Designing a minibinder against a mycobacterial steroid delta-isomerase

The starting design is a helical minibinder of 88 residues, modelled against steroid delta-isomerase from Mycobacteriaceae. Every complex described here is a computer model, and every binding outcome is a prediction drawn from such models, not a measurement.

Target: MSSTSDDQIAEVIRRYVSLLATGSTDDLLELFAEDATVADPVGSDVRAGRNEIREFFSTLQQLERQTELVLLRVVGNEAAFSFTITFKVGDTPMRLQPIDTMTFDRDGKITSVRSYFAPTDLAEV

Starting design: MSEEEKKLSEELKRELYVRLAKAIVFGRTPEELLKEYEKVVEEHKDVPPEQYKAVVEVLEDFKKFLSPEGQKLTDADIEEIKERYGVE

Modelled complex:
């Protein structure tokens, strides 16, 4: 196997999902390689590098939200997983269940995130 | 306000909050959110009088997700809506 094990990748993904709910943007960024990319959702502008990724995640920090990992598969230095995120806007509760893929470098840092969902996947609870 | 008008006002408010939620999820930068905010203002500047409070309520919540500069730039939009419908 490479220098990164399946258990290490799974732990990073569990931490990523947890930090989306309760973590600081700085804690999230520590999981990423310096030149990582984020396509979230796929089809939107790709964010590249720490500054763009920081801006992207900072908006979530303003939401009261909860996350739960649903399903995870790790193969080599790649993974696919699904999680739920629930949050409120005003008094309106919302829920999304993205399907994500990630790639990792030899140090276990995230090198890419691709998140698959469409507008119709965002549901009022 | 009639029960029908109250129901339509609540329906508009929920639709706008869903739209805000979509903007947050898809447009995650301050610039992208400001762009969507301005679209909502343009599309709803001529609503039936009974619905303007619902529009203002959502826009006030939407502003909270904008940068400090975006919040300053958008104050006039809300005041224009209030002046159009709120004077009596």
């Amino acid at each position: 196997m490479s220098s990164t094990s399946d258990d290490q990748i799974a732990e990073v993904i569990r931490r990523y999902v947890s930090l989306l709910a309760t973590g600081s943007t700085d804690d999230l960024l520590e999981l990423f390689a310096e030149d990582a990319t984020v396509a979230d959702p796929v089809g939107s502008d790709v964010r590249a590098g720490r500054n763009e990724i920081r801006e992207f995640f900072s908006t979530l920090q303003q939401l009261e939200r909860q996350t739960e990992l649903v399903l995870l598969r790790v193969v080599g230095n790649e993974a696919a997983f699904s999680f739920t995120i629930t949050f409120k806007v005003g008094d309106t509760p919302m829920r999304l269940q993205p399907i994500d893929t990630m790639t990792f470098d030899r140090d276990g840092k995230i090198t890419s995130v691709r998140s698959y969902f469409a507008p119709t996947d965002l549901a009022e609870v | 306000m009639s029960e029908e008008e109250k129901k339509l006002s609540e329906e508009l408010k929920r639709e706008l909050y869903v739209r805000l939620a979509k903007a947050i999820v898809f447009g995650r930068t301050p610039e992208e959110l400001l762009k969507e905010y301005e679209k909502v203002v343009e599309e709803h500047k001529d609503v039936p009088p009974e619905q303007y409070k619902a529009v203002v309520e959502v826009l006030e919540d939407f502003k909270k997700f904008l940068s400090p500069e975006g919040q300053k730039l958008t104050d006039a939009d809300i005041e224009e809506i209030k002046e159009r419908y709120g004077v009596e």

Residues belong to the binder unless marked as the target's. Helix 1 lays Tyr17, Val18, Leu20, Ala21 and Val25 across a largely nonpolar patch formed by target Phe87, Val89, Gly90, Met94 and Phe117. Lys22 and Phe26 reach the target's Phe117 to Leu122 stretch. Arg14 forms a salt bridge with target Glu124, and Arg28, in a loop, forms another with target Asp40. From helix 3, Phe65 rests on target Gln62 and Leu63. The start serves as the first running best.

1. Phe26 lies against target Pro41, Phe117, Ala118 and Pro119, and Phe65 against target Gln62 and Leu63. How should F26L+F65A rank against the running best? Below it, in the prediction. The mutant has no reliable placement on the target. Losing both rings probably leaves nonpolar surface uncovered, though their shares cannot be separated.

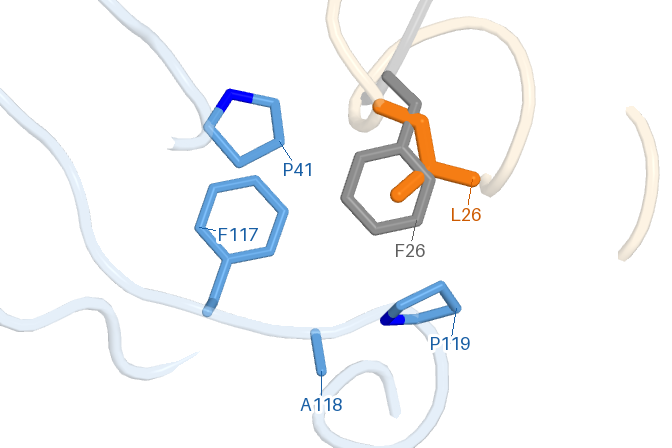
F26L beside target Pro41, Phe117, Ala118 and Pro119, with the old side chain gray, the new one orange and target residues blue. Here and below, any dashes link polar atoms that lie close in one sampled model; the text goes by what most predictions agree on, which may be fewer bonds.

2. Val25 contacts target Phe87 and Phe117, while Asp61 and Lys64 graze target Gly90 and Gln62, respectively. Suppose V25I+D61N+K64E were present: would this be a poorer binder? Yes, it is predicted to be poorer. The model finds no convincing fit, so contacts cannot show whether the added bulk or the altered charges matter.

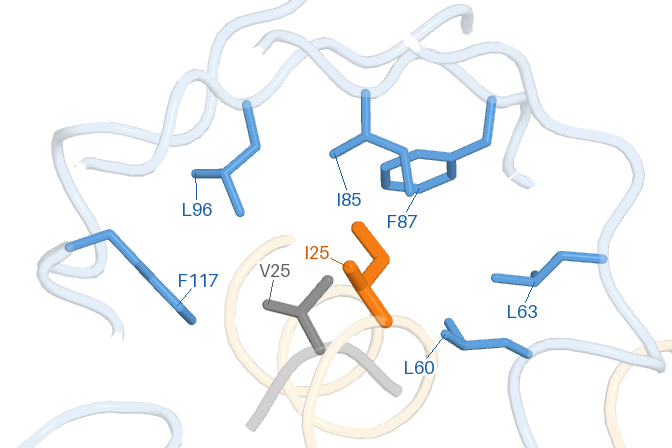
V25I near target Leu63, Phe87, Leu96 and Phe117.

3. Tyr17 covers target Val89 and Gly90, and Arg28 meets target Asp40 and Phe56. Asp61 skims target Gly90, and Phe65 rests on target Gln62 and Leu63. Would you expect Y17H+R28K+D61R+F65Q to help engagement? No, the model expects it to hinder. Docking becomes uncertain, perhaps because two aromatic contacts turn more polar at once.

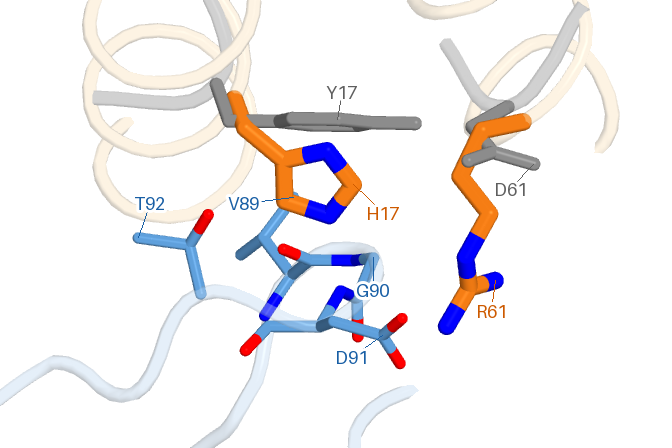
Y17H and D61R laid onto the earlier design's pose, near target Val89 to Thr92.

4. Glu5 has no lasting target contact, and Tyr17 sits on target Val89 and Gly90. Is predicted binding worse or better with E5L+Y17R? Better, and this mutant becomes the running best. Arg17 keeps both contacts and adds target Thr92, while Leu5 stays clear. Arginine's long stem and polar tip plausibly suit this partly polar turn, although the substitution is not tested alone.

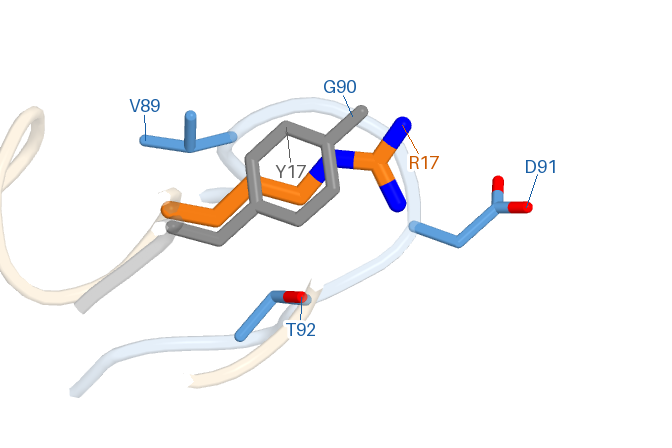
Y17R beside target Val89, Gly90, Asp91 and Thr92.

5. Arg14 pairs with target Glu124, Val18 touches target Met94, Lys22 touches target Leu122, and the Gly27 backbone hydrogen-bonds to target Arg47. Tell me whether R14Y+V18A+K22R+G27A affects binding. It seems to: predicted binding weakens sharply, and no dependable complex emerges. Removing the salt bridge and trimming Val18 are both plausible causes.

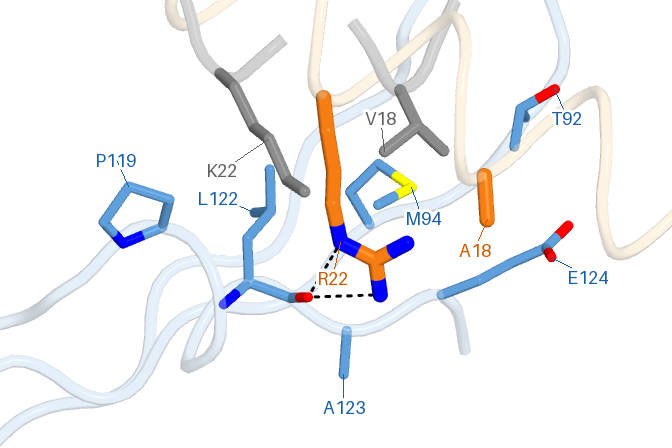
K22R and V18A near target Met94, Pro119, Leu122 and Glu124.

6. Phe26 lies by target Pro41 and Phe117 to Pro119, and Gly27 bonds to target Arg47. Lys64 brushes target Gln62, and Phe65 covers target Gln62 and Leu63. Where should F26W+G27D+K64G+F65Y rank against the running best? Far below it, by computation, with the binder's position unresolved. Larger rings may not fit, and moving glycine out of a loop and into a helix could disturb the fold.

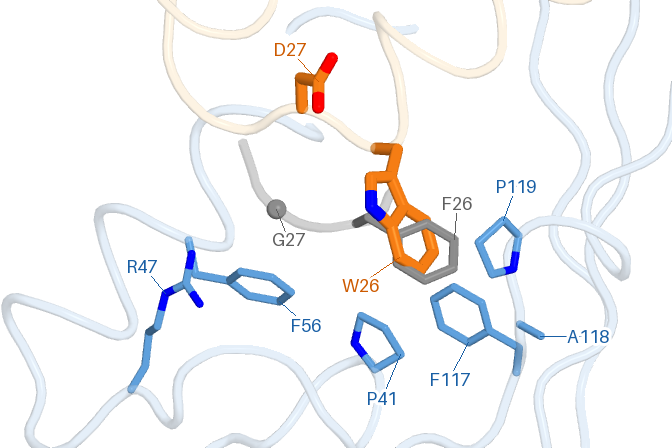
F26W and G27D near target Pro41, Arg47, Phe56 and Phe117.

7. Val25 meets target Phe87 and Phe117, Lys35 makes no regular contact, and Asp61 grazes target Val89 and Gly90. Suppose V25A+K35E+D61E were present: would binding suffer? Yes, the predicted loss is large. The model cannot settle on an arrangement. Alanine may be too small to reach the target's rings, though the other substitutions could contribute.

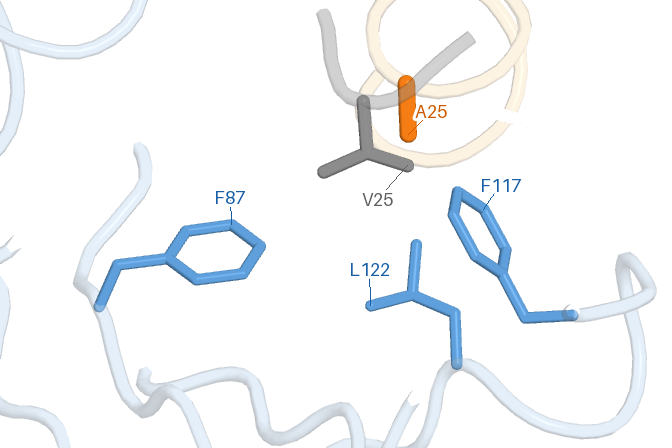
V25A facing target Phe87, Phe117 and Leu122.

8. Phe65 leans on target Gln62 and Leu63. Would you expect F65H to help the binder engage? No, it is predicted to hinder engagement severely, leaving no trustworthy placement. This lone substitution shows that position 65 matters. Histidine keeps a flat ring but is smaller and more polar, so the site probably needs phenylalanine's broad nonpolar face.

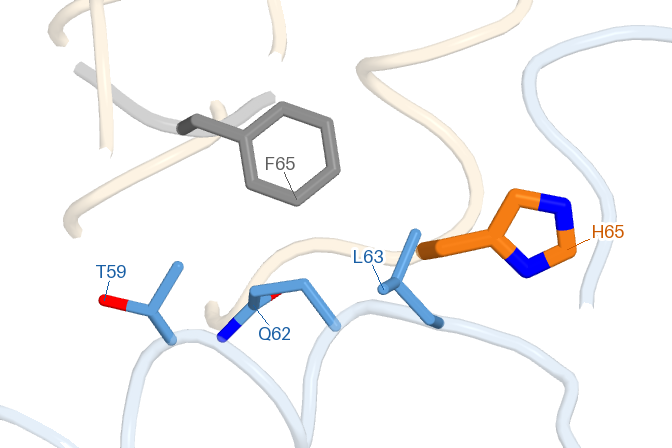
F65H laid onto the earlier design's pose, beside target Thr59, Gln62 and Leu63.

9. Arg17 spans target Val89, Gly90 and Thr92, and Val25 meets target Phe87 and Phe117. Phe26 contacts target Pro41 and Phe117 to Pro119, while Lys64 skims target Gln62. Is modelled binding worse or better with R17D+V25L+F26Y+K64E? Worse. Asp17 hydrogen-bonds to target Thr92 and the Asp91 backbone but leaves Gly90. Leu25 trades target Phe117 for Leu96 and Leu122, Tyr26 loses target Ala118, and Gly27 releases target Arg47. The new hydrogen bonds apparently do not compensate, perhaps because they bring an acid close to target Asp91.

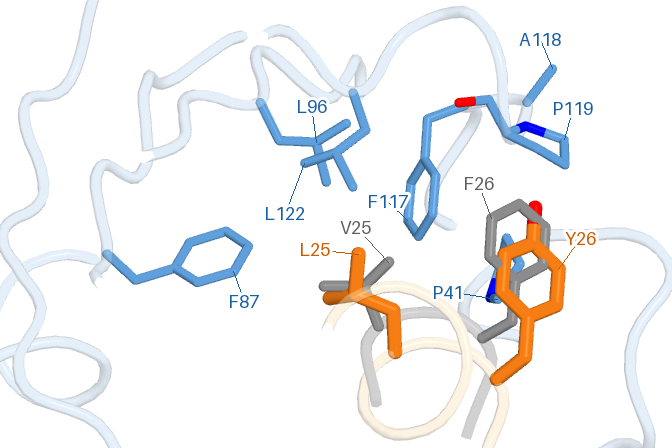
V25L and F26Y among target Pro41, Phe87, Leu96, Phe117 and Leu122.

10. Ala21 touches target Phe87 and Met94, Val25 touches target Phe87 and Phe117, and Asp61 brushes target Val89 and Gly90. Does A21M+V25L+D61E affect binding? It seems to: predicted binding improves, and all three substitutions carry forward. Met21 adds target Leu122, Leu25 moves from the rings to that same leucine, and Glu61 remains marginal. Arg14 and Arg17 gain packing and a hydrogen bond, respectively, with target Thr92, and Phe62 reaches target Val89, while Leu20, Ile24 and Gly27 lose contacts. Longer nonpolar side chains probably fill the patch better.

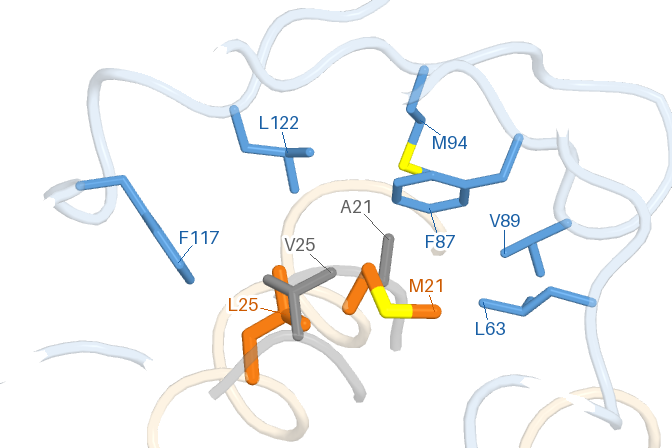
A21M and V25L near target Phe87, Met94, Phe117 and Leu122.

11. Met21 nestles among target Phe87, Met94 and Leu122, and Phe26 lies by target Pro41 and Phe117 to Pro119. How should M21E+F26Y rank against the running best? Far below it, the model predicts, and no credible docking remains. Burying glutamate among nonpolar residues is likely costly, and the hydroxyl of Tyr26 may add to that.

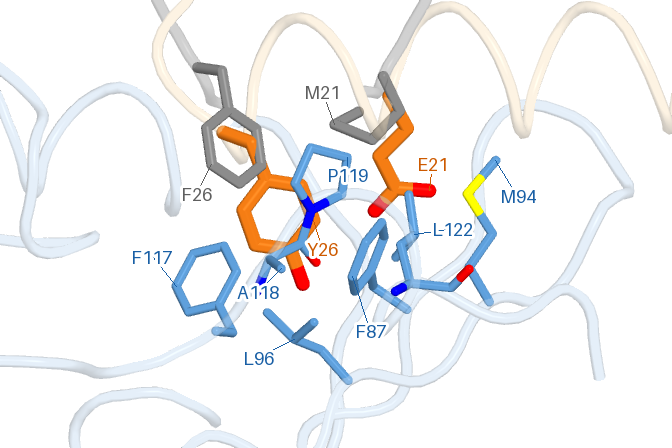
F26Y and M21E laid onto the earlier design's pose, near target Phe87, Met94, Phe117 and Pro119.

12. Arg14 touches target Thr92 and pairs with target Glu124. Arg17 hydrogen-bonds to target Thr92 and the Val89 backbone, and Phe65 covers target Thr59, Gln62 and Leu63. Suppose R14S+R17K+F65L were present: would the binder be poorer? Yes, far poorer in the prediction, with no well-defined complex. Serine cannot form the salt bridge, lysine offers fewer hydrogen-bond donors, and leucine covers less surface, so each could contribute.

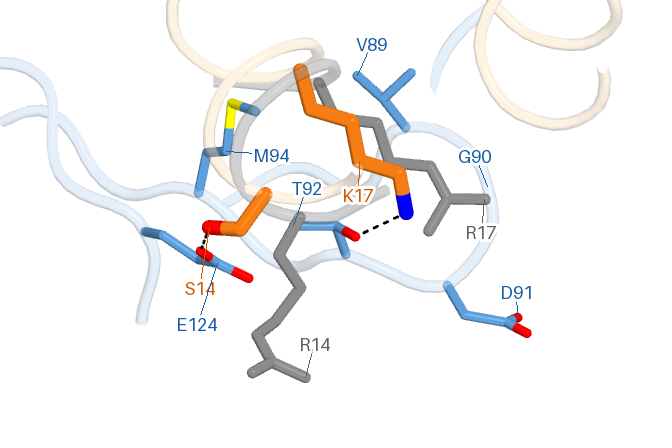
R17K and R14S near target Val89, Thr92 and Glu124.

13. Arg14 lies against target Thr92 and bridges to target Glu124, while Leu25 contacts target Leu122. Would you expect R14N+L25F to help engagement? No, the computed result is much weaker engagement. Asn14 hydrogen-bonds to target Thr92 and still touches Glu124, and Phe25 adds target Phe87, but the salt bridge is gone. That loss may outweigh the additions, or the ring may crowd its site.

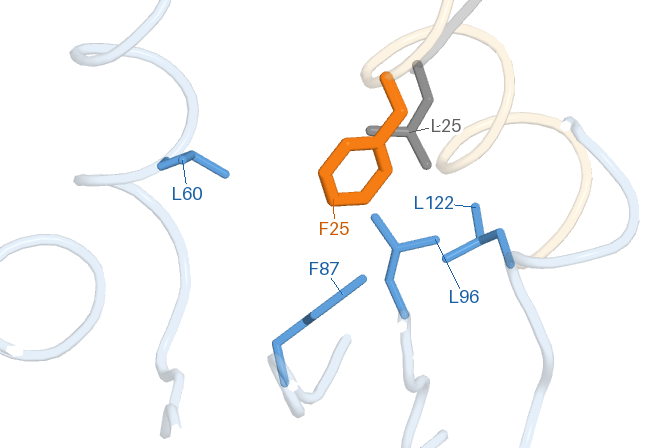
L25F among target Leu60, Phe87, Leu96 and Leu122.

14. Arg14 pairs with target Glu124, Val18 touches target Met94 and Glu124, Lys22 lies on target Pro119 and Leu122, and Lys64 bonds to the target Gln62 backbone. Is predicted binding worse or better with R14M+V18E+K22R+K64G? Worse. Arg22 gains a hydrogen bond to the target Pro119 backbone, but Met14 and Gly64 keep only faint contact, and Arg17 leaves target Gly90. Glu18 sits near target Glu124, so repulsion probably replaces attraction there.

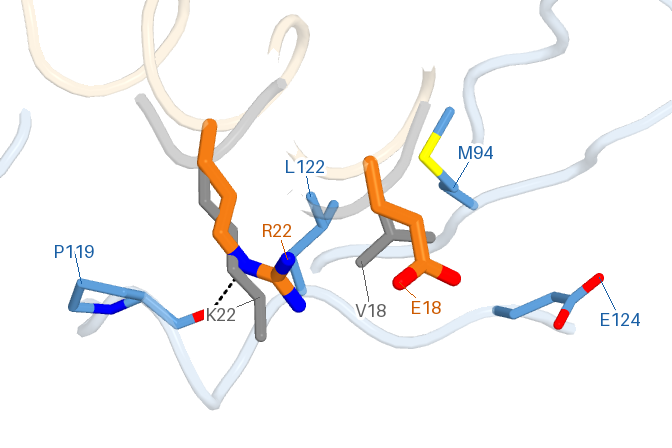
V18E and K22R near target Met94, Pro119, Leu122 and Glu124.

15. Ala23, in helix 1, has no persistent contact with the target. Tell me whether A23I affects binding. It seems to: modelled binding improves, giving a new running best. Ile23 also stays off the target, so contacts do not explain the gain. It might brace the binder's own helices.

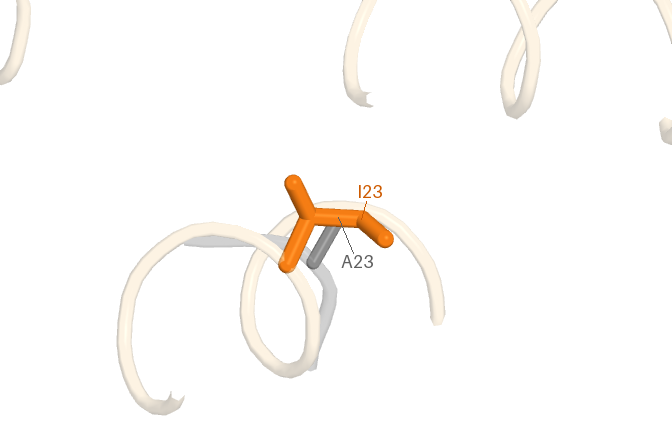
A23I, with no target residue close enough to be drawn.

16. Phe62 rests on target Val89, and Lys64 grazes target Gln62. Where should F62V+K64Y rank against the running best? Far below it, by prediction. The binder's placement becomes doubtful. Valine is shorter and less comfortable in a helix than phenylalanine, which may loosen helix 3, though Tyr64 could also interfere.

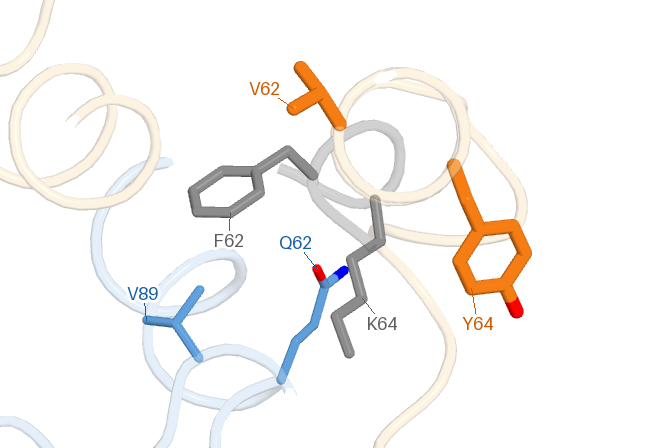
F62V and K64Y beside target Gln62 and Val89.

17. Lys22 lies on target Pro119 and Leu122, Lys64 brushes target Gln62, and neither Lys39 nor Asp77 keeps a target contact. Suppose K22R+K39E+K64P+D77E were present: would the binder be poorer? No, it is predicted to be better, and all four are kept. Arg22 hydrogen-bonds to the backbone of target Pro119 and Leu122, Pro64 settles against target Gln62, and Leu25 reaches target Phe117. Glu39 and Glu77 stay clear. Arginine's backbone bonds plausibly help, but K22R also appears in mutants 5 and 14, so it cannot ensure a gain.

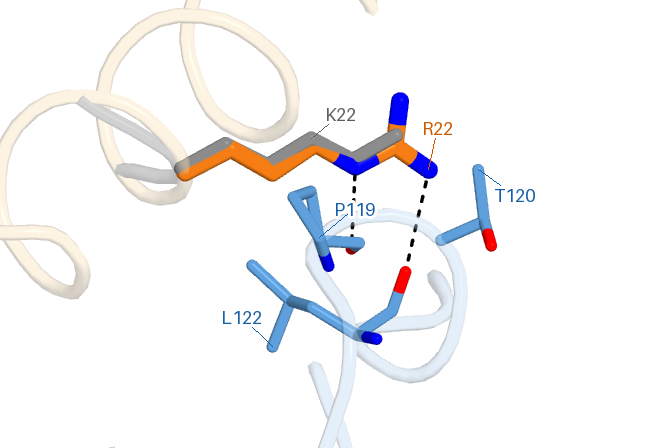
K22R beside target Pro119, Thr120 and Leu122.

Mutant 17 is the best design overall. It is predicted to bind far better than the start, with a confidently modelled interface, and carries E5L+Y17R+A21M+K22R+A23I+V25L+K39E+D61E+K64P+D77E.

Final design: MSEELKKLSEELKRELRVRLMRIILFGRTPEELLKEYEEVVEEHKDVPPEQYKAVVEVLEEFKPFLSPEGQKLTDAEIEEIKERYGVE

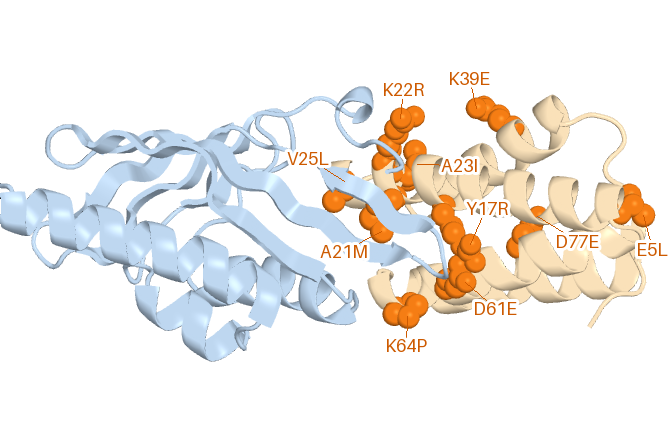
The final complex, with the target pale blue, the binder pale orange and side chains that differ from the start as orange spheres.

The predictions favor a nonpolar centre on helix 1, edged with arginines. Val18, Met21 and Leu25 together cover target Leu63, Phe87, Met94, Phe117 and Leu122, while Phe26 lies against target Pro41 and Phe117 to Pro119. Around them, Arg14 pairs with target Glu124, Arg17 hydrogen-bonds to target Val89 and Thr92, and Arg22 bonds to the backbone of target Pro119 and Leu122. Helix 3 supplies Glu61 and Phe62 at target Val89, Pro64 at target Gln62, and Phe65 across target Thr59, Gln62 and Leu63. Isoleucine is favored at position 23, despite making no steady target contact.

The models disfavor mutants that remove Arg14, put an acid at position 17, 18 or 21, shrink position 25, or replace Phe26, Phe62 or Phe65, even with another ring at 26 or 65. Only F65H and A23I are tested alone, so the other preferences are inferences from combined substitutions.